# An antibody Fv against a Lysinibacillus acyl carrier protein, swap by swap

This Fv covers a mostly helical face of an acyl carrier protein from Lysinibacillus, where exposed phenylalanines, methionines and aliphatic side chains sit alongside a serine and several acidic residues.

Target sequence: MDIREYVLTSLQEKHEIEKLENLDELNYVEEGYVDSFGLVQFVFDLEEQFNITFSDEEMMSKDFQIVGKLIQLIEDKLSNL

Starting Fv: VH: QVQLVQSGAEVKKPGSSVKVSCKASGGNLLVFPVSWVRQAPGQGLEWMGWIFDLMGDTNYAQKFQGRVIITADESSNTAYMELNSLKSEDTAVYYCAKEEVQRVGPGSSDLVYYLAIWGQGTMVTVSS VL: DIVLTQTPLSLPVSLGDQASISCRSSQSHLHSDGNSYVHWYLQKPGQSPKLLIYKNSNRASGVPDRFSGSGSGTDFTLKISRVEAEDLGVYFCSQGGDSYPFTFGAGTKLELK

Predicted complex (target, then binder):
């Protein structure tokens, strides 16, 4: 179960991700990798894949839209199980 | 147990504007879309638009495009609907509703939305 | 937009009757599972609408099992096996959401004879 690989692969299915320095700093919402309904589907995909639940507060955080911070959040949730 | 509480009734003159608020308790209103629906006296339900504040998106019914502005304030957990250039036919009860979403099935990429929780309604009367 | 046609528009009943309300859509809105979906709302006198049935047949929390929904394609039905006084009001069917408008049927008023 590779969190980073799953996240990046999921975003690449919607758009090609150019190989950029600092992919962890990518805001995948602002850069258009998901639209409004794509975000909802992505959240459900992450919750199902990793058997986790995001709170409303987590989803409303700007950090949720940043690849590296989203990965860290998932890692933190899995470590707390 | 999300509850939606709307602002009080308003009486307005033609040509003016109204702004109705919708505040949630018991959960975050703005993480999913919030719709506005109106009902003229003795009439059916008419969807006006929604806001998906998480994404910075709005969507307005064509009938109201150019007259309706739907906004949100994350810090107060409140959505707003403003209707401009009021006419007598805008006399109605205005509802906010929090949407819920369901996946079509396990592993599906498709979603179904419906209006799960409704505010109590705000009567807006437009008369000269 | 999808037009939803409800029949009847008025349904007079006696308490204890069975009741059936029809909702027909002008076209199918198929999801990836091959199904189309309708939702039902009840507006009791003097109250806001409340979700009754979602995705054709699923009862919302607290909705008694005398309410059942069914249908597919463009034809959907709400049934009440034994009407009680608290069931009186106007029933609306609905489709839509996400990137396109919600639409509603004109409503069916369930009222005492």
């Amino acid at each position: 179960m590779d969190i980073r690989e799953y996240v990046l692969t999921s975003l690449q299915e919607k758009h090609e991700i150019e190989k950029l320095e600092n992919l962890d700093e990518l805001n995948y919402v602002e850069e258009g990798y998901v639209d409004s309904f794509g975000l909802v589907q992505f959240v459900f995909d992450l919750e199902e894949q990793f058997n986790i639940t995001f709170s409303d507060e987590e989803m409303m955080s700007k950090d949720f839209q940043i690849v590296g911070k989203l990965i860290q959040l998932i890692e933190d949730k899995l470590s707390n199980l | 147990q999300v509850q939606l509480v709307q602002s009080g009734a308003e009486v307005k003159k033609p040509g003016s504007s109204v702004k109705v608020s919708c505040k949630a308790s018991g959960g975050n209103l703005l993480v999913f879309p919030v719709s506005w629906v109106r009902q003229a006296p003795g009439q059916g339900l008419e969807w006006m638009g929604w806001i998906f504040d998480l994404m910075g998106d709005t969507n307005y019914a064509q009938k109201f495009q150019g007259r309706v502005i739907i906004t949100a304030d994350e810090s107060s957990n409140t959505a707003y609907m403003e209707l401009n250039s009021l006419k007598s036919e805008d006399t109605a009860v205005y509802y906010c509703a929090k949407e819920e979403v369901q996946r079509v099935g396990p592993g599906s990429s498709d979603l179904v939305y419906y209006l799960a929780i409704w505010g109590q309604g705000t009567m807006v009367t437009v008369s000269s | 937009d999808i037009v939803l046609t409800q029949t009847p528009l008025s349904l007079p009943v006696s308490l204890g009757d069975q009741a059936s309300i029809s909702c027909r859509s002008s076209q199918s809105h198929l999801h990836s599972d091959g199904n189309s979906y309708v939702h039902w709302y009840l507006q009791k006198p003097g109250q806001s609408p409340k979700l009754l049935i979602y995705k054709n047949s699923n009862r919302a929390s607290g909705v008694p099992d005398r309410f059942s929904g069914s249908g597919s394609g463009t034809d959907f039905t709400l049934k009440i096996s034994r009407v009680e006084a608290e069931d009186l009001g106007v029933y609306f069917c609905s489709q839509g959401g996400d990137s396109y408008p919600f639409t509603f049927g004109a409503g069916t008023k369930l009222e005492l004879k």

Numbering runs sequentially along each chain. Binder residues are marked heavy or light, and all others belong to the target. At the start, CDR-H1 lies against target D56, M59 and M60, CDR-H2 covers the area around S36 and L39, and CDR-H3 follows the helix from F37 to E48.

Structures and outcomes are computed, not measured, with each swap's effect inferred from a predicted complex. Every trial is built on the best design so far, the parent, and compared with it.

## Trial 1

If the binder takes on heavy G27->R and F52->Y, its engagement with the target is predicted to stay about the same. The arginine in CDR-H1 only grazes target E57, forming no salt bridge. In CDR-H2, tyrosine keeps the packing on S36 but loses V40, as does heavy F32, while heavy R103 gains a hydrogen bond to Q41. Neither swap is kept.

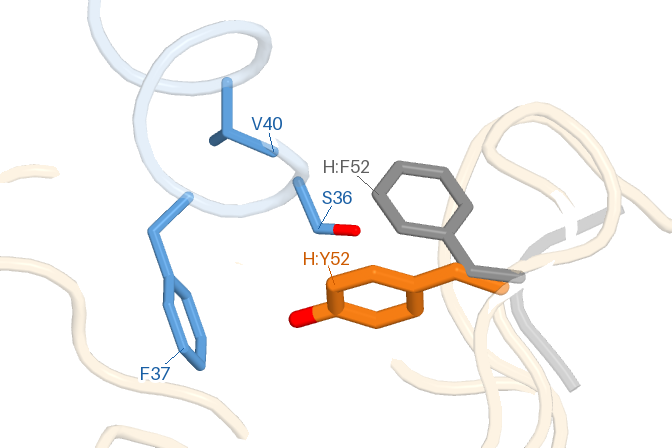
Heavy F52->Y beside target S36, F37 and V40, with the old side chain gray, the new one orange and target residues blue. Only one of the repeated predictions is pictured each time, with dashes for its possible hydrogen bonds; the text goes by what most predictions agree on, which may be fewer bonds.

## Trial 2

Under heavy D57->N and L111->E, predicted affinity drops sharply. The variant cannot be placed reliably, so only the parent's contacts offer clues: heavy D57 hydrogen-bonds to target S36, and heavy L111 rests on V40 and F44. A carboxylate on that greasy patch could be costly, as could a neutral partner for the serine, but the effects cannot be separated. The parent stays.

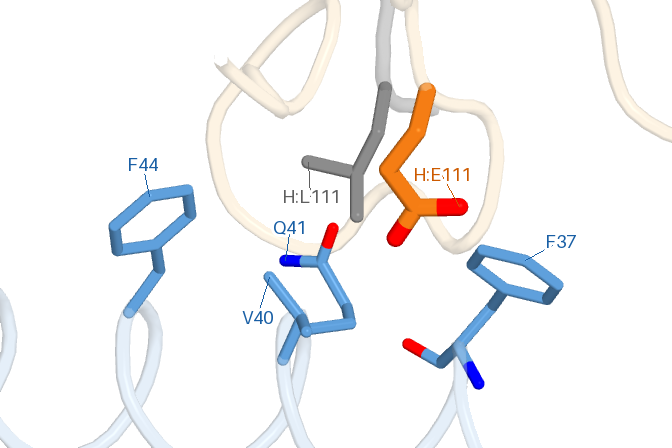
Heavy L111->E, laid onto the parent's pose, with target F37, V40, Q41 and F44.

## Trial 3

In this model, heavy R103->T and D110->S appear to leave binding no better or worse. Threonine still leans on target F44 but gives up the arginine's salt bridges to D45 and E48. Heavy position 110, also in CDR-H3, just brushes Q41 either way. The salt bridges seem dispensable, perhaps because water competes for those charges. The parent is retained.

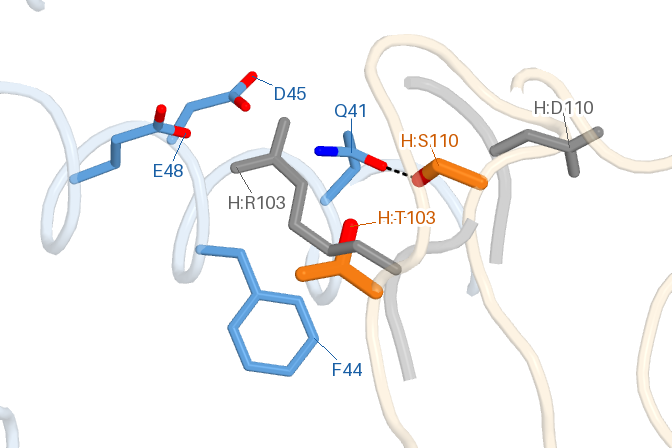
Heavy R103->T and D110->S with target Q41, F44, D45 and E48.

## Trial 4

The variant with heavy L54->F, heavy R103->M and light D98->Y shows greatly reduced predicted binding. No dependable complex emerges to explain it. In the parent, heavy L54 sits against target L39 and M60, where a rigid ring might fit poorly, though the other swaps could also contribute. All three are dropped.

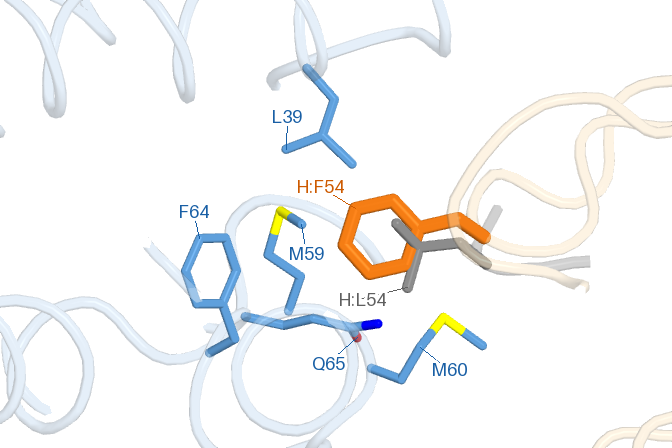
Heavy L54->F with target L39, M59, M60, F64 and Q65.

## Trial 5

Predicted affinity following heavy R103->Y holds at about the parent's level. Tyrosine lies against target F44 and E48 and hydrogen-bonds to D45, replacing the salt bridges with neutral contacts. This single swap is cleaner evidence that the position needs no positive charge, but it is not carried forward.

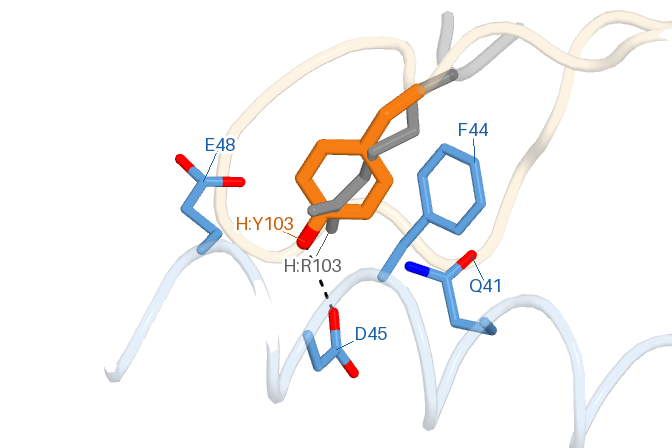
Heavy R103->Y with target Q41, F44, D45 and E48.

## Trial 6

Heavy G27->F, F52->P and R103->K together: a far poorer predicted binder than the parent. The binding geometry is too uncertain to read contacts from. Proline is a plausible suspect, since it removes the ring covering target S36 and V40 and constrains the CDR-H2 backbone, but it is not tested alone. The parent stands.

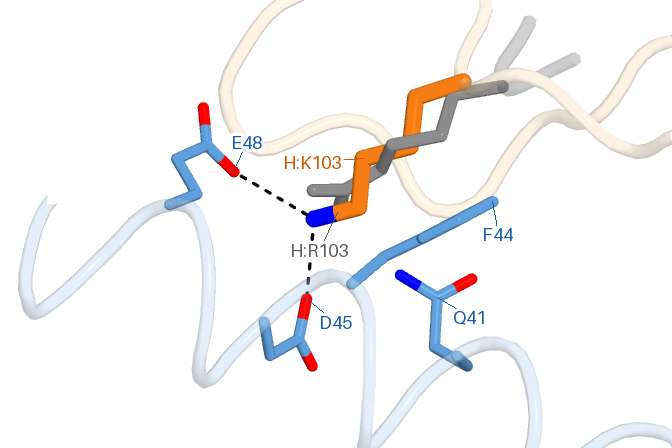
Heavy R103->K with target Q41, F44, D45 and E48.

## Trial 7

If the binder takes on heavy L54->I, its engagement is expected to be enhanced. Isoleucine keeps the CDR-H2 packing on target L39 and M60, and its backbone gains a hydrogen bond to Q65. Heavy R103 also picks up a hydrogen bond to the F44 backbone. Branching closer to the main chain may settle the loop differently without adding bulk. This variant becomes the parent.

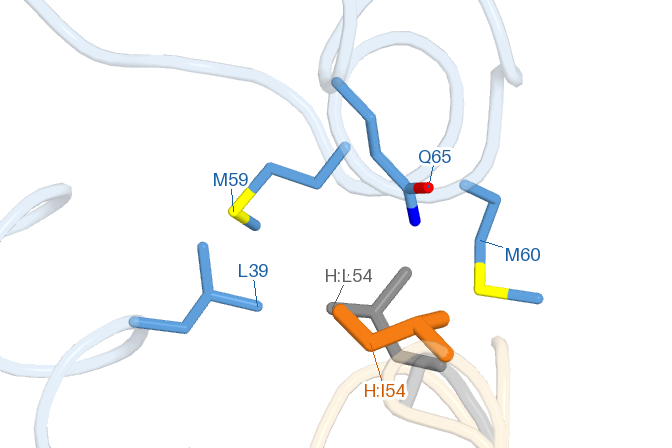
Heavy L54->I with target L39, M59, M60 and Q65.

## Trial 8

Under heavy D57->Y, modelled affinity moves downward. Tyrosine rests against target S36 without the aspartate's hydrogen bond. Heavy F32 also leaves V40, and heavy R103 loses its bond to the F44 backbone. Packing is apparently a poor substitute for a carboxylate paired with the serine hydroxyl, and the aspartate stays.

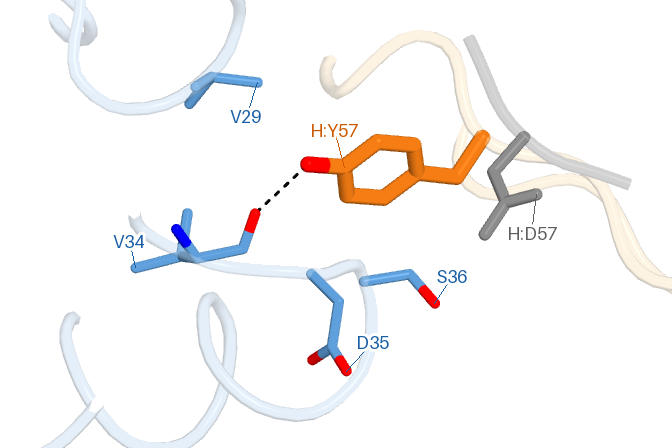
Heavy D57->Y with target V29, V34, D35 and S36.

## Trial 9

In this model, heavy F32->Y, M55->L and R103->K appear to leave binding much as it is. Tyrosine reaches target F44 as well as V40, and lysine preserves the salt bridges. Leucine holds V29, S36 and L39 but misses V34 and D35, which the longer methionine reaches. New CDR-H3 hydrogen bonds to D45 and E48 may offset this and the lost bond to Q65. The parent is unchanged.

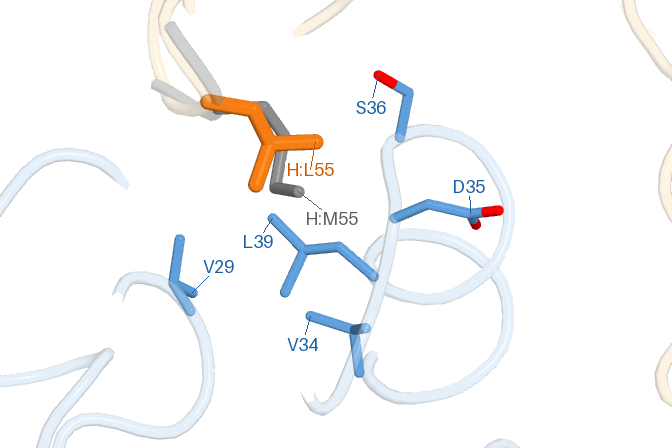
Heavy M55->L with target V29, V34, D35, S36 and L39.

## Trial 10

The heavy N28->L, V101->I and Y114->F variant shows improved predicted binding. In CDR-H1, where asparagine meets only target D56, leucine extends to E57 and M60. In CDR-H3, isoleucine keeps V40 and trades F44 for F37, while heavy position 114 has no lasting contact before or after.

The heavy G107 backbone gains a hydrogen bond to E48, and heavy I54 lets go of L39 and Q65. Better nonpolar coverage of M60 and F37 could explain the gain, though no one swap can be credited. All three enter the parent.

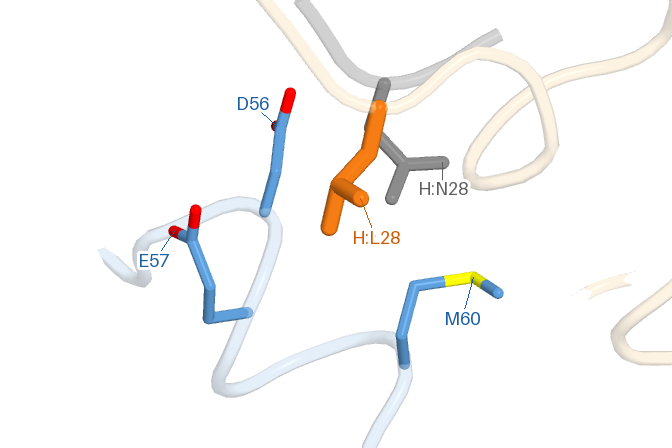
Heavy N28->L with target D56, E57 and M60.

## Trial 11

Computed affinity following heavy D57->G decreases steeply relative to the parent. Glycine loses the hydrogen bond to target S36 and puts nothing in its place, while CDR-H3 reshuffles its backbone bonds around Q41 and E48. Together with trial 8, this points to the aspartate-serine pair as an anchor, although glycine may also loosen the loop. The swap is discarded.

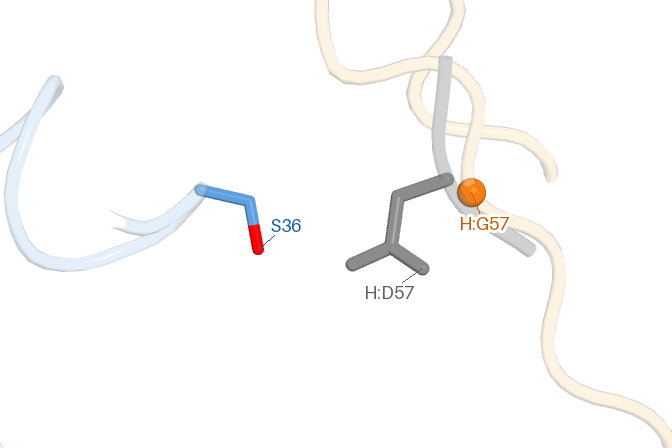
Heavy D57->G with target S36.

## Trial 12

Heavy L28->F in the binder: predicted to be on par with the parent. Phenylalanine covers target D56, E57 and M60 just as leucine does. The site seems to have room for a larger hydrophobe without rewarding it, and leucine remains.

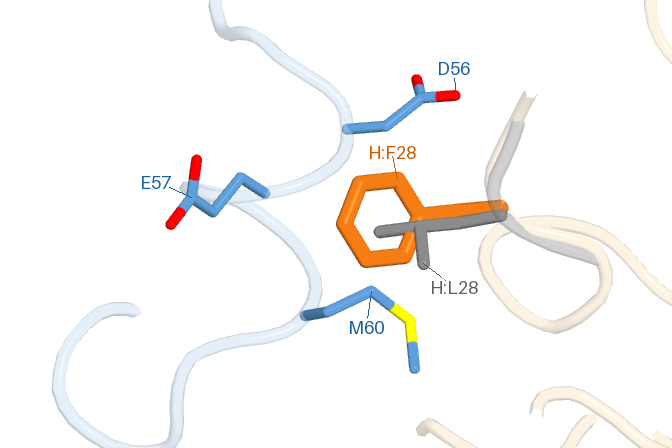
Heavy L28->F with target D56, E57 and M60.

## Trial 13

If the binder takes on heavy I101->Y and L111->W, its engagement is expected to be impaired. Tyrosine retains target F37 and V40, but tryptophan loses the leucine's hold on both, keeping Q41 and F44. Heavy R103 also slips off F44. Two large rings may crowd CDR-H3 against this helix, and neither is adopted.

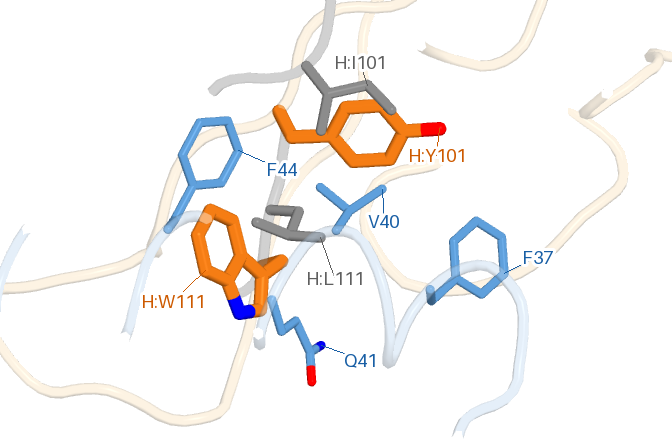
Heavy L111->W and I101->Y with target F37, V40, Q41 and F44.

## Trial 14

In this model, heavy F32->M, L111->A and Y113->N appear to make little difference to binding. Alanine keeps target F37 and F44 but not V40 or Q41, and asparagine hardly reaches F37, where the tyrosine sits. Heavy position 32 has no persistent contact in either design. Heavy I101 spreads onto F44 and heavy I54 recovers L39 and Q65, which may compensate. The parent carries on.

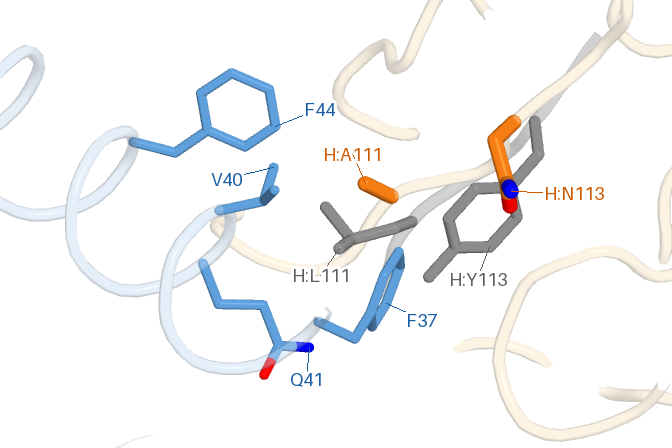
Heavy L111->A and Y113->N with target F37, V40, Q41 and F44.

## Trial 15

The heavy I54->W and M55->W variant shows reduced predicted binding. Heavy W54 reaches beyond target M60 to L39, V43, M59 and F64 and hydrogen-bonds to the M59 backbone. However, heavy W55 loses L39, and heavy L111 loses V40. The broader contact does not explain a decline, though adjacent tryptophans might strain CDR-H2. Both swaps are dropped.

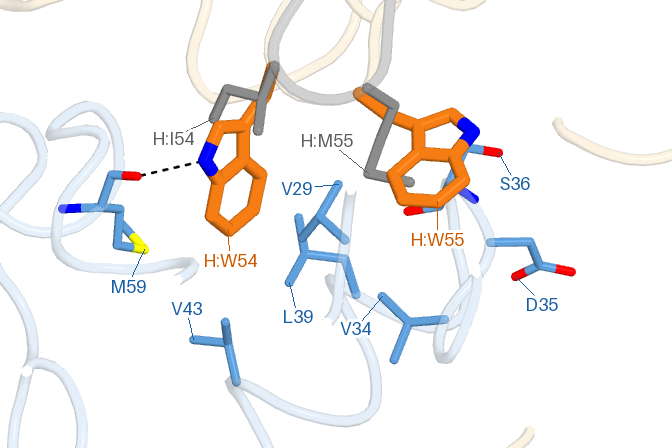
Heavy M55->W and I54->W with target V29, V34, D35, S36, L39, V43 and M59.

## Trial 16

Predicted affinity following heavy L28->V and L30->M falls below the parent's. Valine still meets target D56, E57 and M60, but methionine only skims M60, where heavy L30 packs in the parent. Looser CDR-H1 coverage of M60 is a reasonable guess, and either swap could be responsible. Both leucines stay.

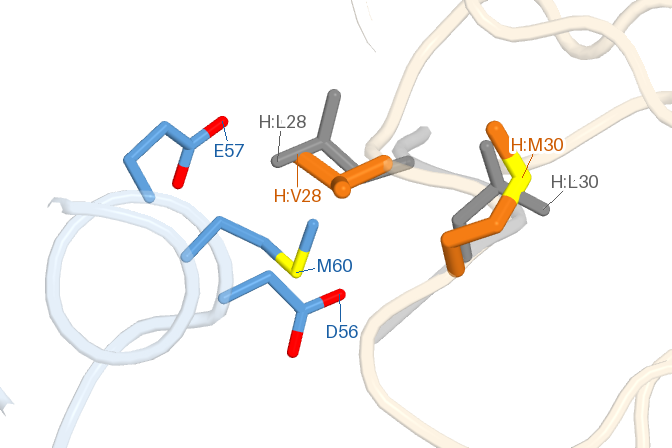
Heavy L28->V and L30->M with target D56, E57 and M60.

## Trial 17

Heavy M55->H, heavy Q102->L and light D98->I together: expected to bind more weakly than the parent. Histidine hydrogen-bonds to the backbone of target V34 but gives up the methionine's packing on V34 and L39. Heavy L102 loses the glutamine's faint touch on F44, while light I98 in CDR-L3 gains F37. Heavy I54 trades M60 for L39, and heavy L111 leaves V40. A polar ring may suit the methionine's largely nonpolar site poorly. Nothing is carried forward.

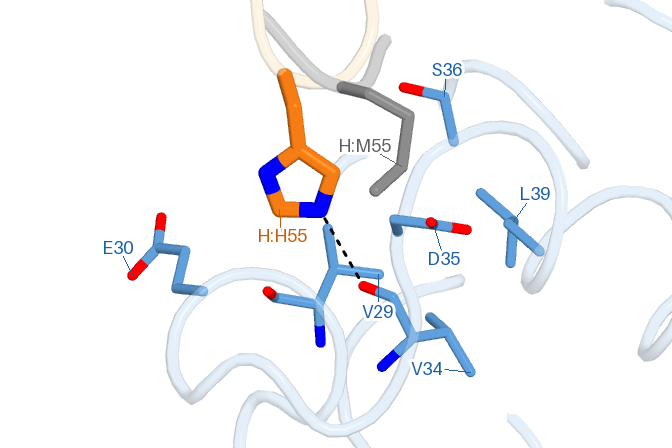
Heavy M55->H with target V29, E30, V34, D35, S36 and L39.

## Trial 18

Under heavy D53->H and Q102->I, predicted affinity moves upward. Their own contacts hardly explain it: histidine in CDR-H2 just begins to graze target M60, and isoleucine in CDR-H3 brushes F44 as glutamine does. The effect may be indirect, through loop shape, since heavy I54 regains L39 and its backbone bond to Q65, and light D98 settles against F37. Both swaps are kept.

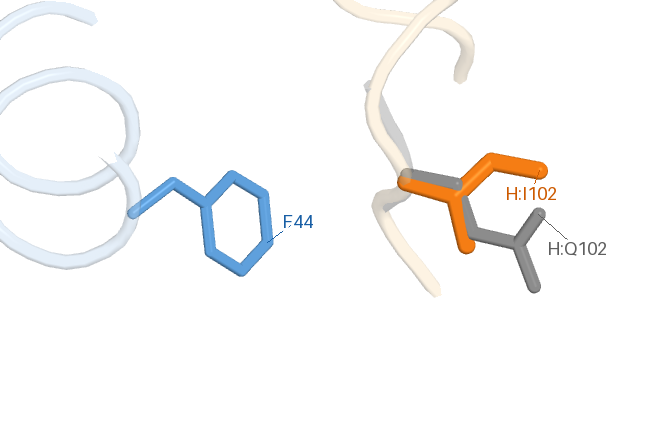
Heavy Q102->I with target F44.

## The final design

The trial 18 variant is the best overall and is predicted to bind far better than the start, with a confidently modelled interface. It carries heavy N28->L, D53->H, L54->I, V101->I, Q102->I and Y114->F, of which only L54->I is tested alone.

Final Fv: VH: QVQLVQSGAEVKKPGSSVKVSCKASGGLLLVFPVSWVRQAPGQGLEWMGWIFHIMGDTNYAQKFQGRVIITADESSNTAYMELNSLKSEDTAVYYCAKEEIIRVGPGSSDLVYFLAIWGQGTMVTVSS VL: DIVLTQTPLSLPVSLGDQASISCRSSQSHLHSDGNSYVHWYLQKPGQSPKLLIYKNSNRASGVPDRFSGSGSGTDFTLKISRVEAEDLGVYFCSQGGDSYPFTFGAGTKLELK

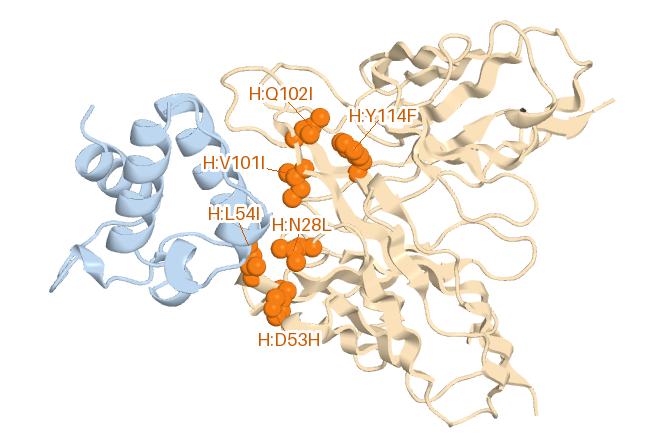
The whole final complex, with the target pale blue, the binder pale orange and side chains that differ from the start as orange spheres.

## What this target wants

The predictions favor moderately sized hydrophobes around one polar anchor, heavy D57 paired with target S36. Around M60, they favor leucine or phenylalanine at heavy 28, leucine at heavy 30 and isoleucine at heavy 54. Heavy 55 suits methionine, or apparently leucine, against V29 and L39.

Along the helix bearing F37, V40 and F44, aliphatic residues at heavy 101 and 111 work beside the rings of heavy W50, F52 and Y113, although heavy 111 and 113 can shrink in one combination. Heavy 103 accepts charged and neutral side chains alike. Heavy H53 and I102 help as a pair despite little direct contact.

Above all, the predictions argue against replacing heavy D57. On the less certain evidence of combined swaps, they also disfavor proline at heavy 52, a negative charge at heavy 111, and bulky rings at heavy 54, 55, 101 and 111.